Designing a nanobody against a Curtobacterium GIY-YIG nuclease family protein

Target, possibly one domain of the protein: MPLSSDERKTYRVYALVDPTNGVPYYVGQTANTLANRRQDHVRKSGNTRKGTWVRGLLSNHLEPQIVLLEELTGHRRDAYEREAYWIRKLRDEGQPLLN

Starting nanobody: QVQLVESGGGLVQAGGSLRLSCTASGRTSSINLTAWFRQAPGKEREFLATVNLQLGTTYYMDSVKGRFTISRDKGKNTVYLQMDSLKPEDTAVYYCTAVSFGGGFKKYWGQGTQVTVSS

Folding the sequences together gives this model.
Amino acid sequence: MPLSSDERKTYRVYALVDPTNGVPYYVGQTANTLANRRQDHVRKSGNTRKGTWVRGLLSNHLEPQIVLLEELTGHRRDAYEREAYWIRKLRDEGQPLLN
Amino acid sequence: QVQLVESGGGLVQAGGSLRLSCTASGRTSSINLTAWFRQAPGKEREFLATVNLQLGTTYYMDSVKGRFTISRDKGKNTVYLQMDSLKPEDTAVYYCTAVSFGGGFKKYWGQGTQVTVSS
């Protein structure tokens, strides 16, 4: 009997970016749509550096944009591995990620 | 890797309309966002609107919301800015930009197209 947690799903590795210049500030992954995930970030900002950045945008009448970095079908661990790859890649380029 | 060319600028009377085009060539499949900026003489460059080419969603600054519409032609790698109800203060050089993450973060600029709105 297969476990539901072992099911292959489509995962999206994404960046949240400044809407005015496209600069990436956060990398994440989700099995949900990017539109829904962006709204989660806008509505559920926490006390993290990313949350402070999102509130800063909102106070200036801006919202973060979300871009797809990579789509894959696999397990959650595969999504975490690709998320880590993109975090490292963008940091190595000097991008101001808040992860 | 990506070249952007704007077109459609010109002279128009206040209250009129123009449609700008931004055509991309090169590695266009990697473009995530396309945006429009403008720069009036003696002013800072101003962001106007963006379209997410993967999601189709758009975002507009309040200064142009309701008057400008960004759209795209997927088959021609072209993004448009329809500008209605133009005012003299819309006079500027208009630029399109693109952002790509295919080989890491990269940003591209077009050469600009002049829009002049007269009374």

The site includes a hydrophobic target patch (Val17, Pro24, Val67, Leu69, Leu90), the loop around Gly22, a strand edge at Ile66 and a helix end at Glu93. Numbering is sequential along each chain, with no antibody scheme. Replacements are always in the binder, and the residues they touch are the target's. Every structure and binding outcome here is computed, not measured.

1. What does L33F + F101Y + G103N + G104E do? Leu33 in CDR1 touches Val67; in CDR3, Phe101 covers the hydrophobic patch and both glycines graze Lys89 and Glu93. Result: By the model, this variant is less likely to bind than the start. Phe33 adds Val17 and Gly22, Asn103's backbone hydrogen-bonds to Lys89, and Tyr101 bonds to Gly22 but loses Leu90. Poorer patch coverage may contribute, as may Glu104 lying near acidic Glu93.

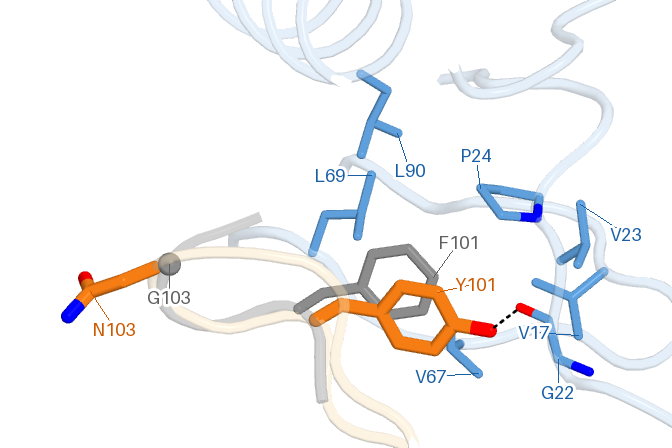
F101Y and G103N near target Val17, Gly22 and Leu90, with old side chains gray, new ones orange and target residues blue. These views use one predicted model apiece and draw its polar contacts as dashes; the discussion ignores those that don't recur across predictions.

2. What about A35L in CDR1, where alanine has no lasting contact? Result: The model makes binding more likely, and this becomes the running best. Leu35 reaches Thr20 and Asn21, so its longer side chain probably fills a gap beside that loop.

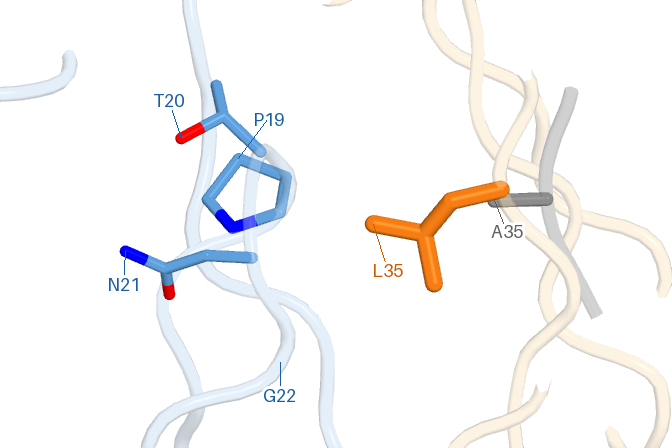
A35L beside target Pro19, Thr20, Asn21 and Gly22.

3. How does L33I + Y59I + V99L + F101W fare? Leu33 touches Gln65 and Val67, CDR2's Tyr59 hydrogen-bonds to Arg38, CDR3's Val99 meets Gly22, and Phe101 covers the patch. Result: It is predicted less likely to bind than the running best. Ile33 loses Gln65 and Ile59 loses Arg38, while Leu99 and Trp101 find no new partners. The added bulk apparently fails to repay those losses.

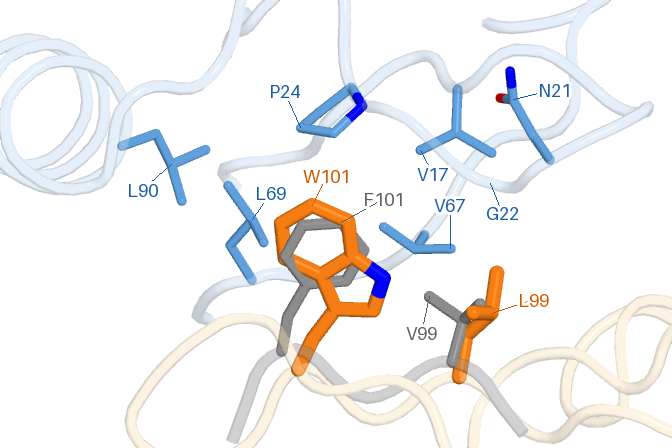
F101W and V99L near target Gly22, Pro24 and Val67.

4. What follows from T34M + L55I + S100T + F105R? Thr34 and Ser100 lack stable contacts, and CDR2's Leu55 touches target Ala35. CDR3's Phe105 lies against Gly22, Val23, Pro24 and Gln95. Result: Binding is less likely, by the model. Ile55 adds target Leu34, and Arg105 hydrogen-bonds to the loop backbone but leaves Pro24. Binder Lys107 loses its Asn21 bond, suggesting that the new polar contacts displace existing ones.

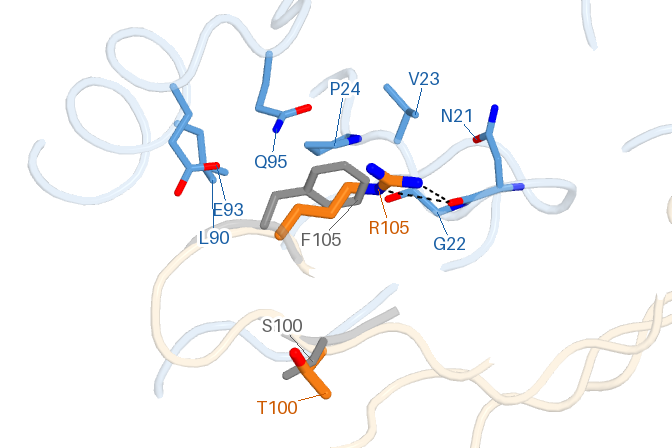
F105R and S100T near target Asn21, Gly22 and Pro24.

5. And Y59D + V99T + G103P + G104F? Tyr59 bonds to Arg38 amid Pro19, Leu62, Glu63 and Gln65; Val99 meets Gly22; the glycines skim the helix. Result: This variant is more likely to bind, by the model, and becomes the running best. Asp59 forms a salt bridge with Arg38 and hydrogen bonds with Gln65 and Glu63's backbone. Thr99 keeps Gly22, Pro103's backbone bonds to Lys89, and Phe104 rests on Glu93. Either the polar network or the closer helix contact could be responsible.

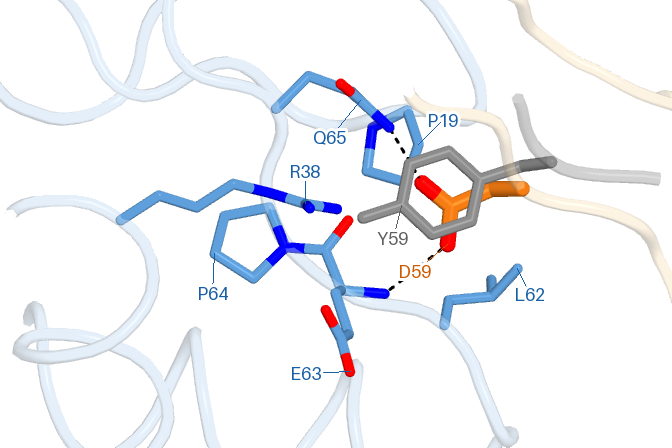
Y59D among target Arg38, Glu63 and Gln65.

6. What happens with L55I + T58S + F105N + K107L? Leu55 touches target Leu34, Thr58 brushes Gln65, Phe105 spans the loop and Gln95, and Lys107 bonds to Asn21's backbone. Result: The model finds binding far less likely. It cannot place the binder reliably, so the new contacts are unknown. Removing two CDR3 attachments together is a plausible cause.

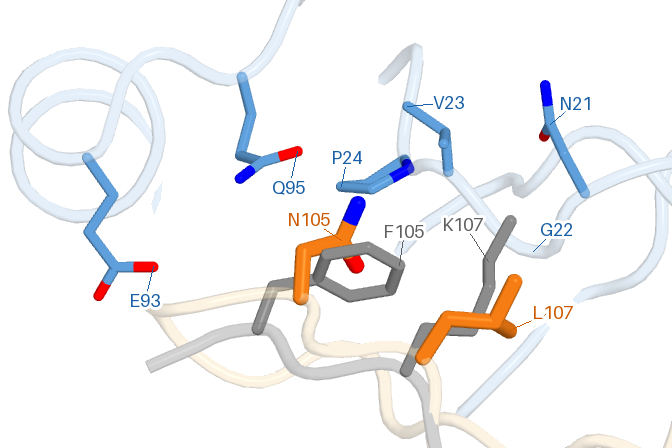
F105N and K107L, laid onto the earlier design's pose, near target Asn21, Pro24 and Gln95.

7. What does N52W do in CDR2, where asparagine hydrogen-bonds to Gln65 and Ile66's backbone? Result: Predicted binding becomes far less likely. The nanobody docks differently, with Trp52 on the hydrophobic patch. The large ring probably cannot take over asparagine's close polar fit at the strand edge.

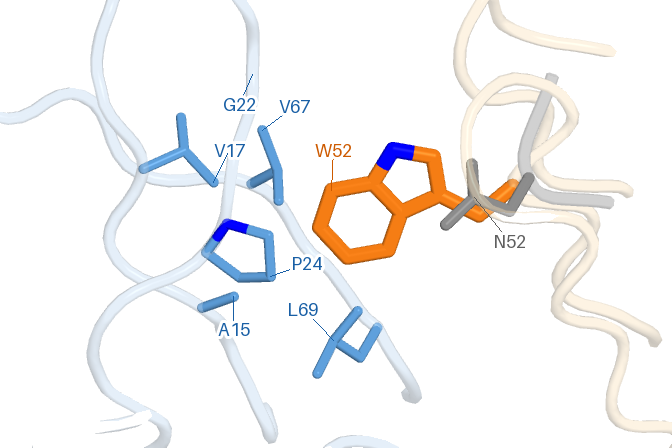
N52W, with the old binder laid onto the new pose, near target Val17, Pro24 and Val67.

8. How about L33H, where leucine now touches Val17 and Gln65? Result: This variant is far less likely to bind, according to the model. His33 keeps Gln65 but loses Val17, and binder Thr50 loses its bond to Pro19. A polar ring seems ill suited to the hydrophobic patch's rim.

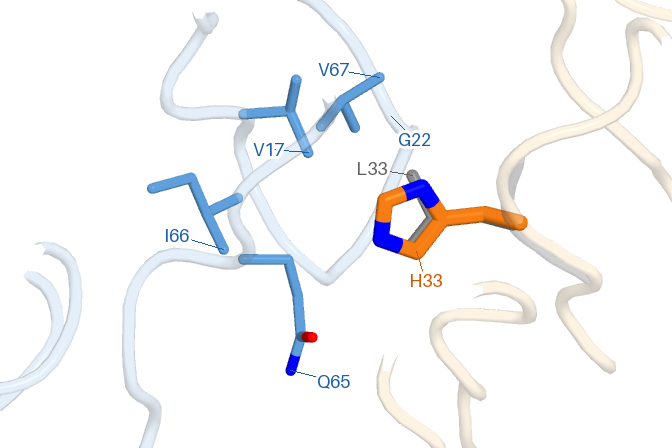
L33H beside target Val17, Gln65 and Val67.

9. What comes of L35F + N52D + F101N + F105M? Leu35 and Phe105 touch the loop, Asn52 bonds to the strand, and Phe101 covers the patch. Result: The modelled chance of binding falls sharply. Phe35 keeps its partners, but Asp52 loses both hydrogen bonds, Asn101 leaves the patch, and Met105 retains only Pro24. Any of these losses could matter.

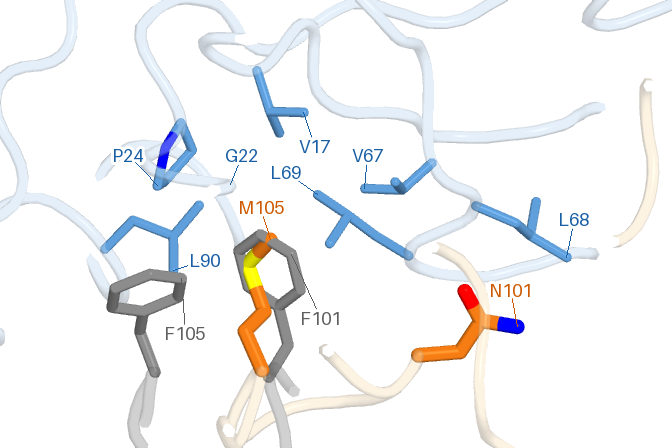
F105M and F101N near target Pro24, Val67 and Leu68.

10. Where does T58I + D59Y + F104G + F105Y lead? Thr58 grazes Gln65, Asp59 pairs with Arg38, Phe104 touches Glu93, and Phe105 lies along the loop. Result: By the model, binding is much less likely. Tyr105 preserves the old contacts and Ile58 makes no lasting ones. Tyr59 gives up the salt bridge, Pro19 and Leu62, while Gly104 hardly reaches the helix, making these two the likelier causes.

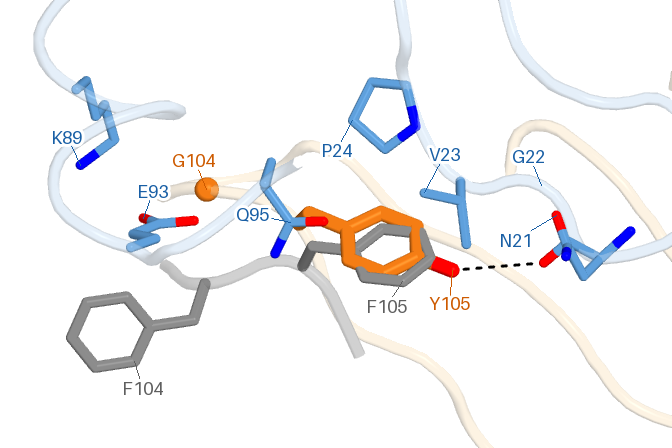
F105Y and F104G near target Pro24, Lys89 and Glu93.

11. What about N32S + L55D? CDR1's Asn32 touches Val67, and Leu55 touches target Leu34. Result: The model rates this variant more likely to bind, making it the running best. Ser32 keeps Val67, and Asp55 only brushes Gln65 and Ile66. Elsewhere, binder Gln54 gains packing against Leu68, and binder Thr99 bonds to Gly22's backbone. The loops may settle better, though the replaced residues' own contacts do not explain the gain.

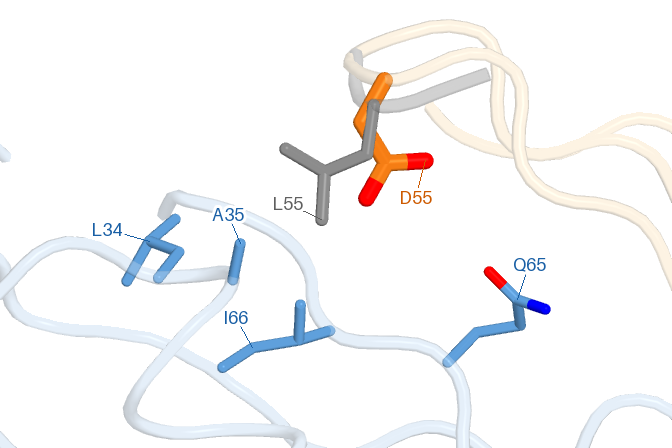
L55D near target Leu34, Ala35, Gln65 and Ile66.

12. How does L35A + D59Y + S100T + F104G compare? Leu35 touches the loop, Asp59 meets Pro19, Leu62, Glu63 and Gln65, Ser100 has no regular partner, and Phe104 touches Glu93. Result: It is far less likely to bind in the model. Ala35 loses the loop, Tyr59 loses Leu62, Thr100 stays unengaged, and Gly104 merely skims the helix. Thinner packing at several places probably adds up.

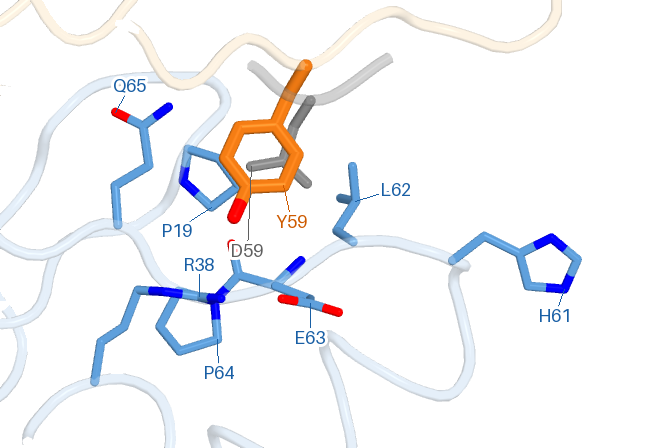
D59Y among target Pro19, Leu62, Glu63 and Gln65.

13. And S32D + N52G, where Ser32 touches Val67 and Asn52 bonds to Gln65 and Ile66? Result: The predicted likelihood of binding drops steeply. Asp32 keeps Val67, while Gly52 bonds only to Gln65, through its own backbone. Losing asparagine's amide is a plausible cause, although the new charge could also contribute.

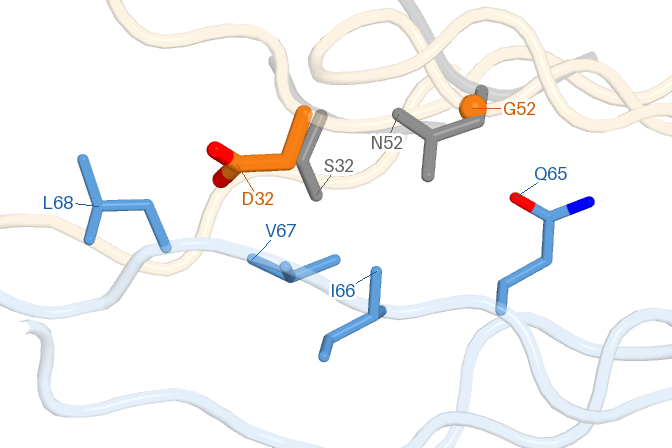
N52G and S32D along target Gln65, Ile66, Val67 and Leu68.

14. What does F104I do, where phenylalanine rests on Glu93? Result: Binding is about as likely as before, by the model, and the running best keeps Phe104. Isoleucine also rests on Glu93, suggesting that this contact needs no aromatic ring.

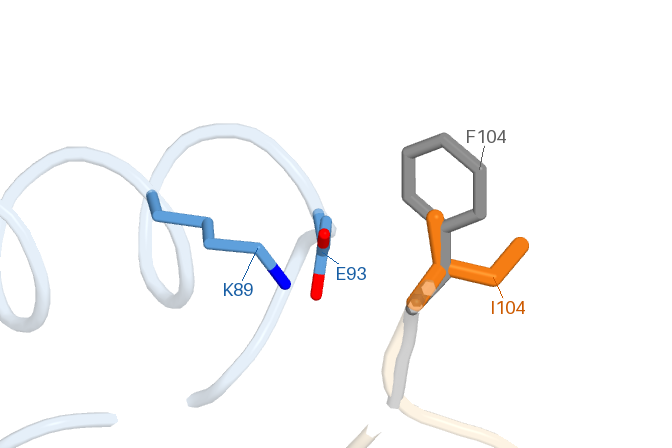
F104I beside target Lys89 and Glu93.

15. How does L33F fare alone, with leucine touching Val17, Gln65 and Val67? Result: The model judges it less likely to bind. Phe33 keeps those partners, but binder Ser32 loses Val67, and binder Thr50 and Thr57 lose hydrogen bonds. The larger ring may nudge neighboring contacts apart.

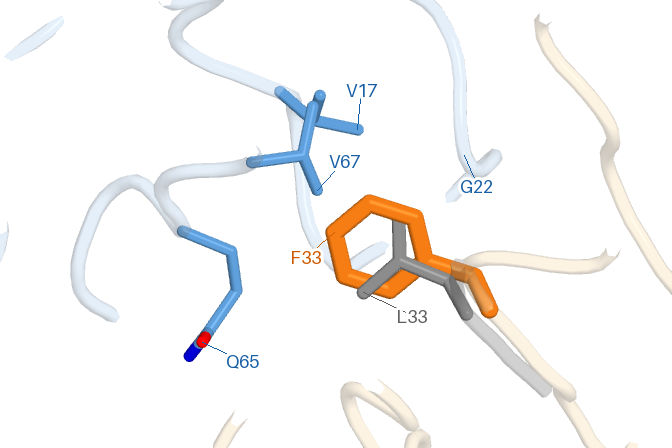
L33F beside target Val17, Gln65 and Val67.

16. What happens with T50S + D59R + T99R + F104L? CDR2's Thr50 bonds to Pro19, Asp59 to Glu63 and Gln65, and Thr99 to Gly22; Phe104 touches Glu93. Result: This variant is computed to be far less likely to bind. Ser50 keeps its bond, Arg99 bonds to Asn21, and Leu104 keeps Glu93. However, Arg59 sits near positively charged Arg38, and binder Leu33 loses its packing. Charge repulsion may be part of the cost.

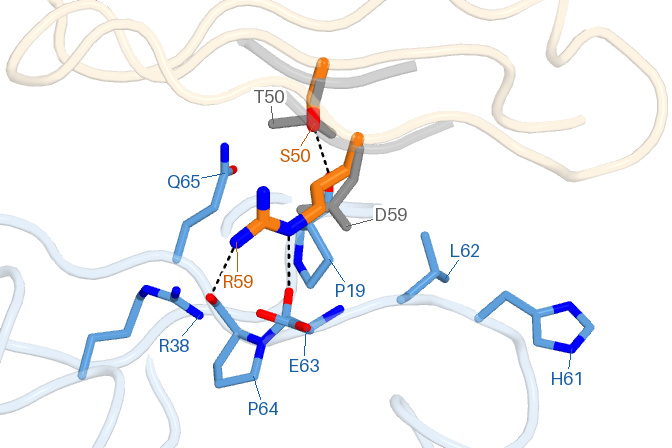
D59R and T50S near target Pro19, Arg38 and Glu63.

17. What about D59S, where aspartate touches Pro19 and Leu62 and bonds to Glu63 and Gln65? Result: The modelled likelihood of binding is about unchanged, so Asp59 stays. Serine keeps Pro19 and the Gln65 bond, suggesting that a small polar residue suffices without a negative charge.

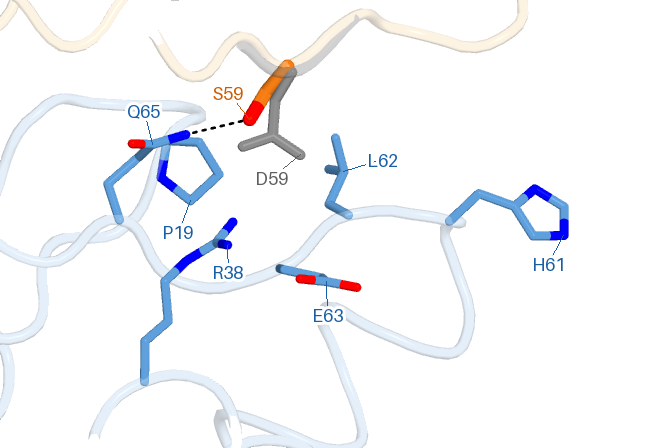
D59S near target Pro19, Arg38 and Gln65.

The overall best is variant 11, carrying N32S + A35L + L55D + Y59D + V99T + G103P + G104F. By the model, it is far more likely to bind than the start, and its interface is confidently predicted.

Final nanobody: QVQLVESGGGLVQAGGSLRLSCTASGRTSSISLTLWFRQAPGKEREFLATVNLQDGTTDYMDSVKGRFTISRDKGKNTVYLQMDSLKPEDTAVYYCTATSFGPFFKKYWGQGTQVTVSS

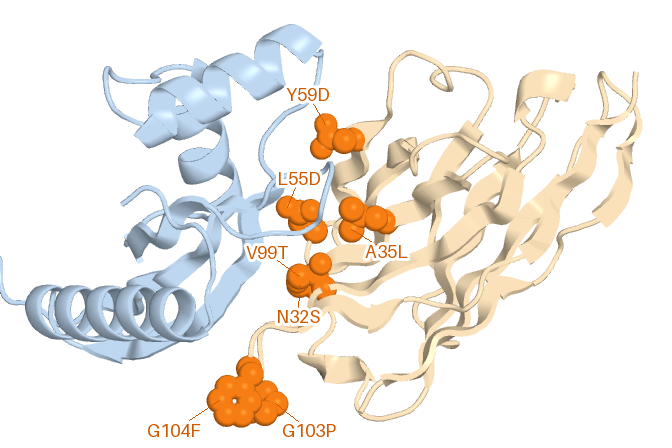
The final complex, with the target pale blue, the binder pale orange and side chains that differ from the start as orange spheres.

What does this target want from a binder? The predictions favor a hydrophobic center, with binder Phe101 on the patch, Leu33 at its rim, and Leu35 and Phe105 against the neighboring loop. Around it they favor Asn52 hydrogen-bonding to the strand edge, a small polar residue at 59, and phenylalanine or isoleucine at 104. Single replacements support Leu33, Leu35 and Asn52 directly; the case for Phe101 and Phe105 rests on their contacts and on combined replacements.

The predictions disfavor histidine or phenylalanine at 33, alanine at 35 and tryptophan at 52. Less certainly, because other replacements accompany them, they disfavor glycine or aspartate at 52, tyrosine or arginine at 59, glycine at 104, and removing the rings at 101 and 105.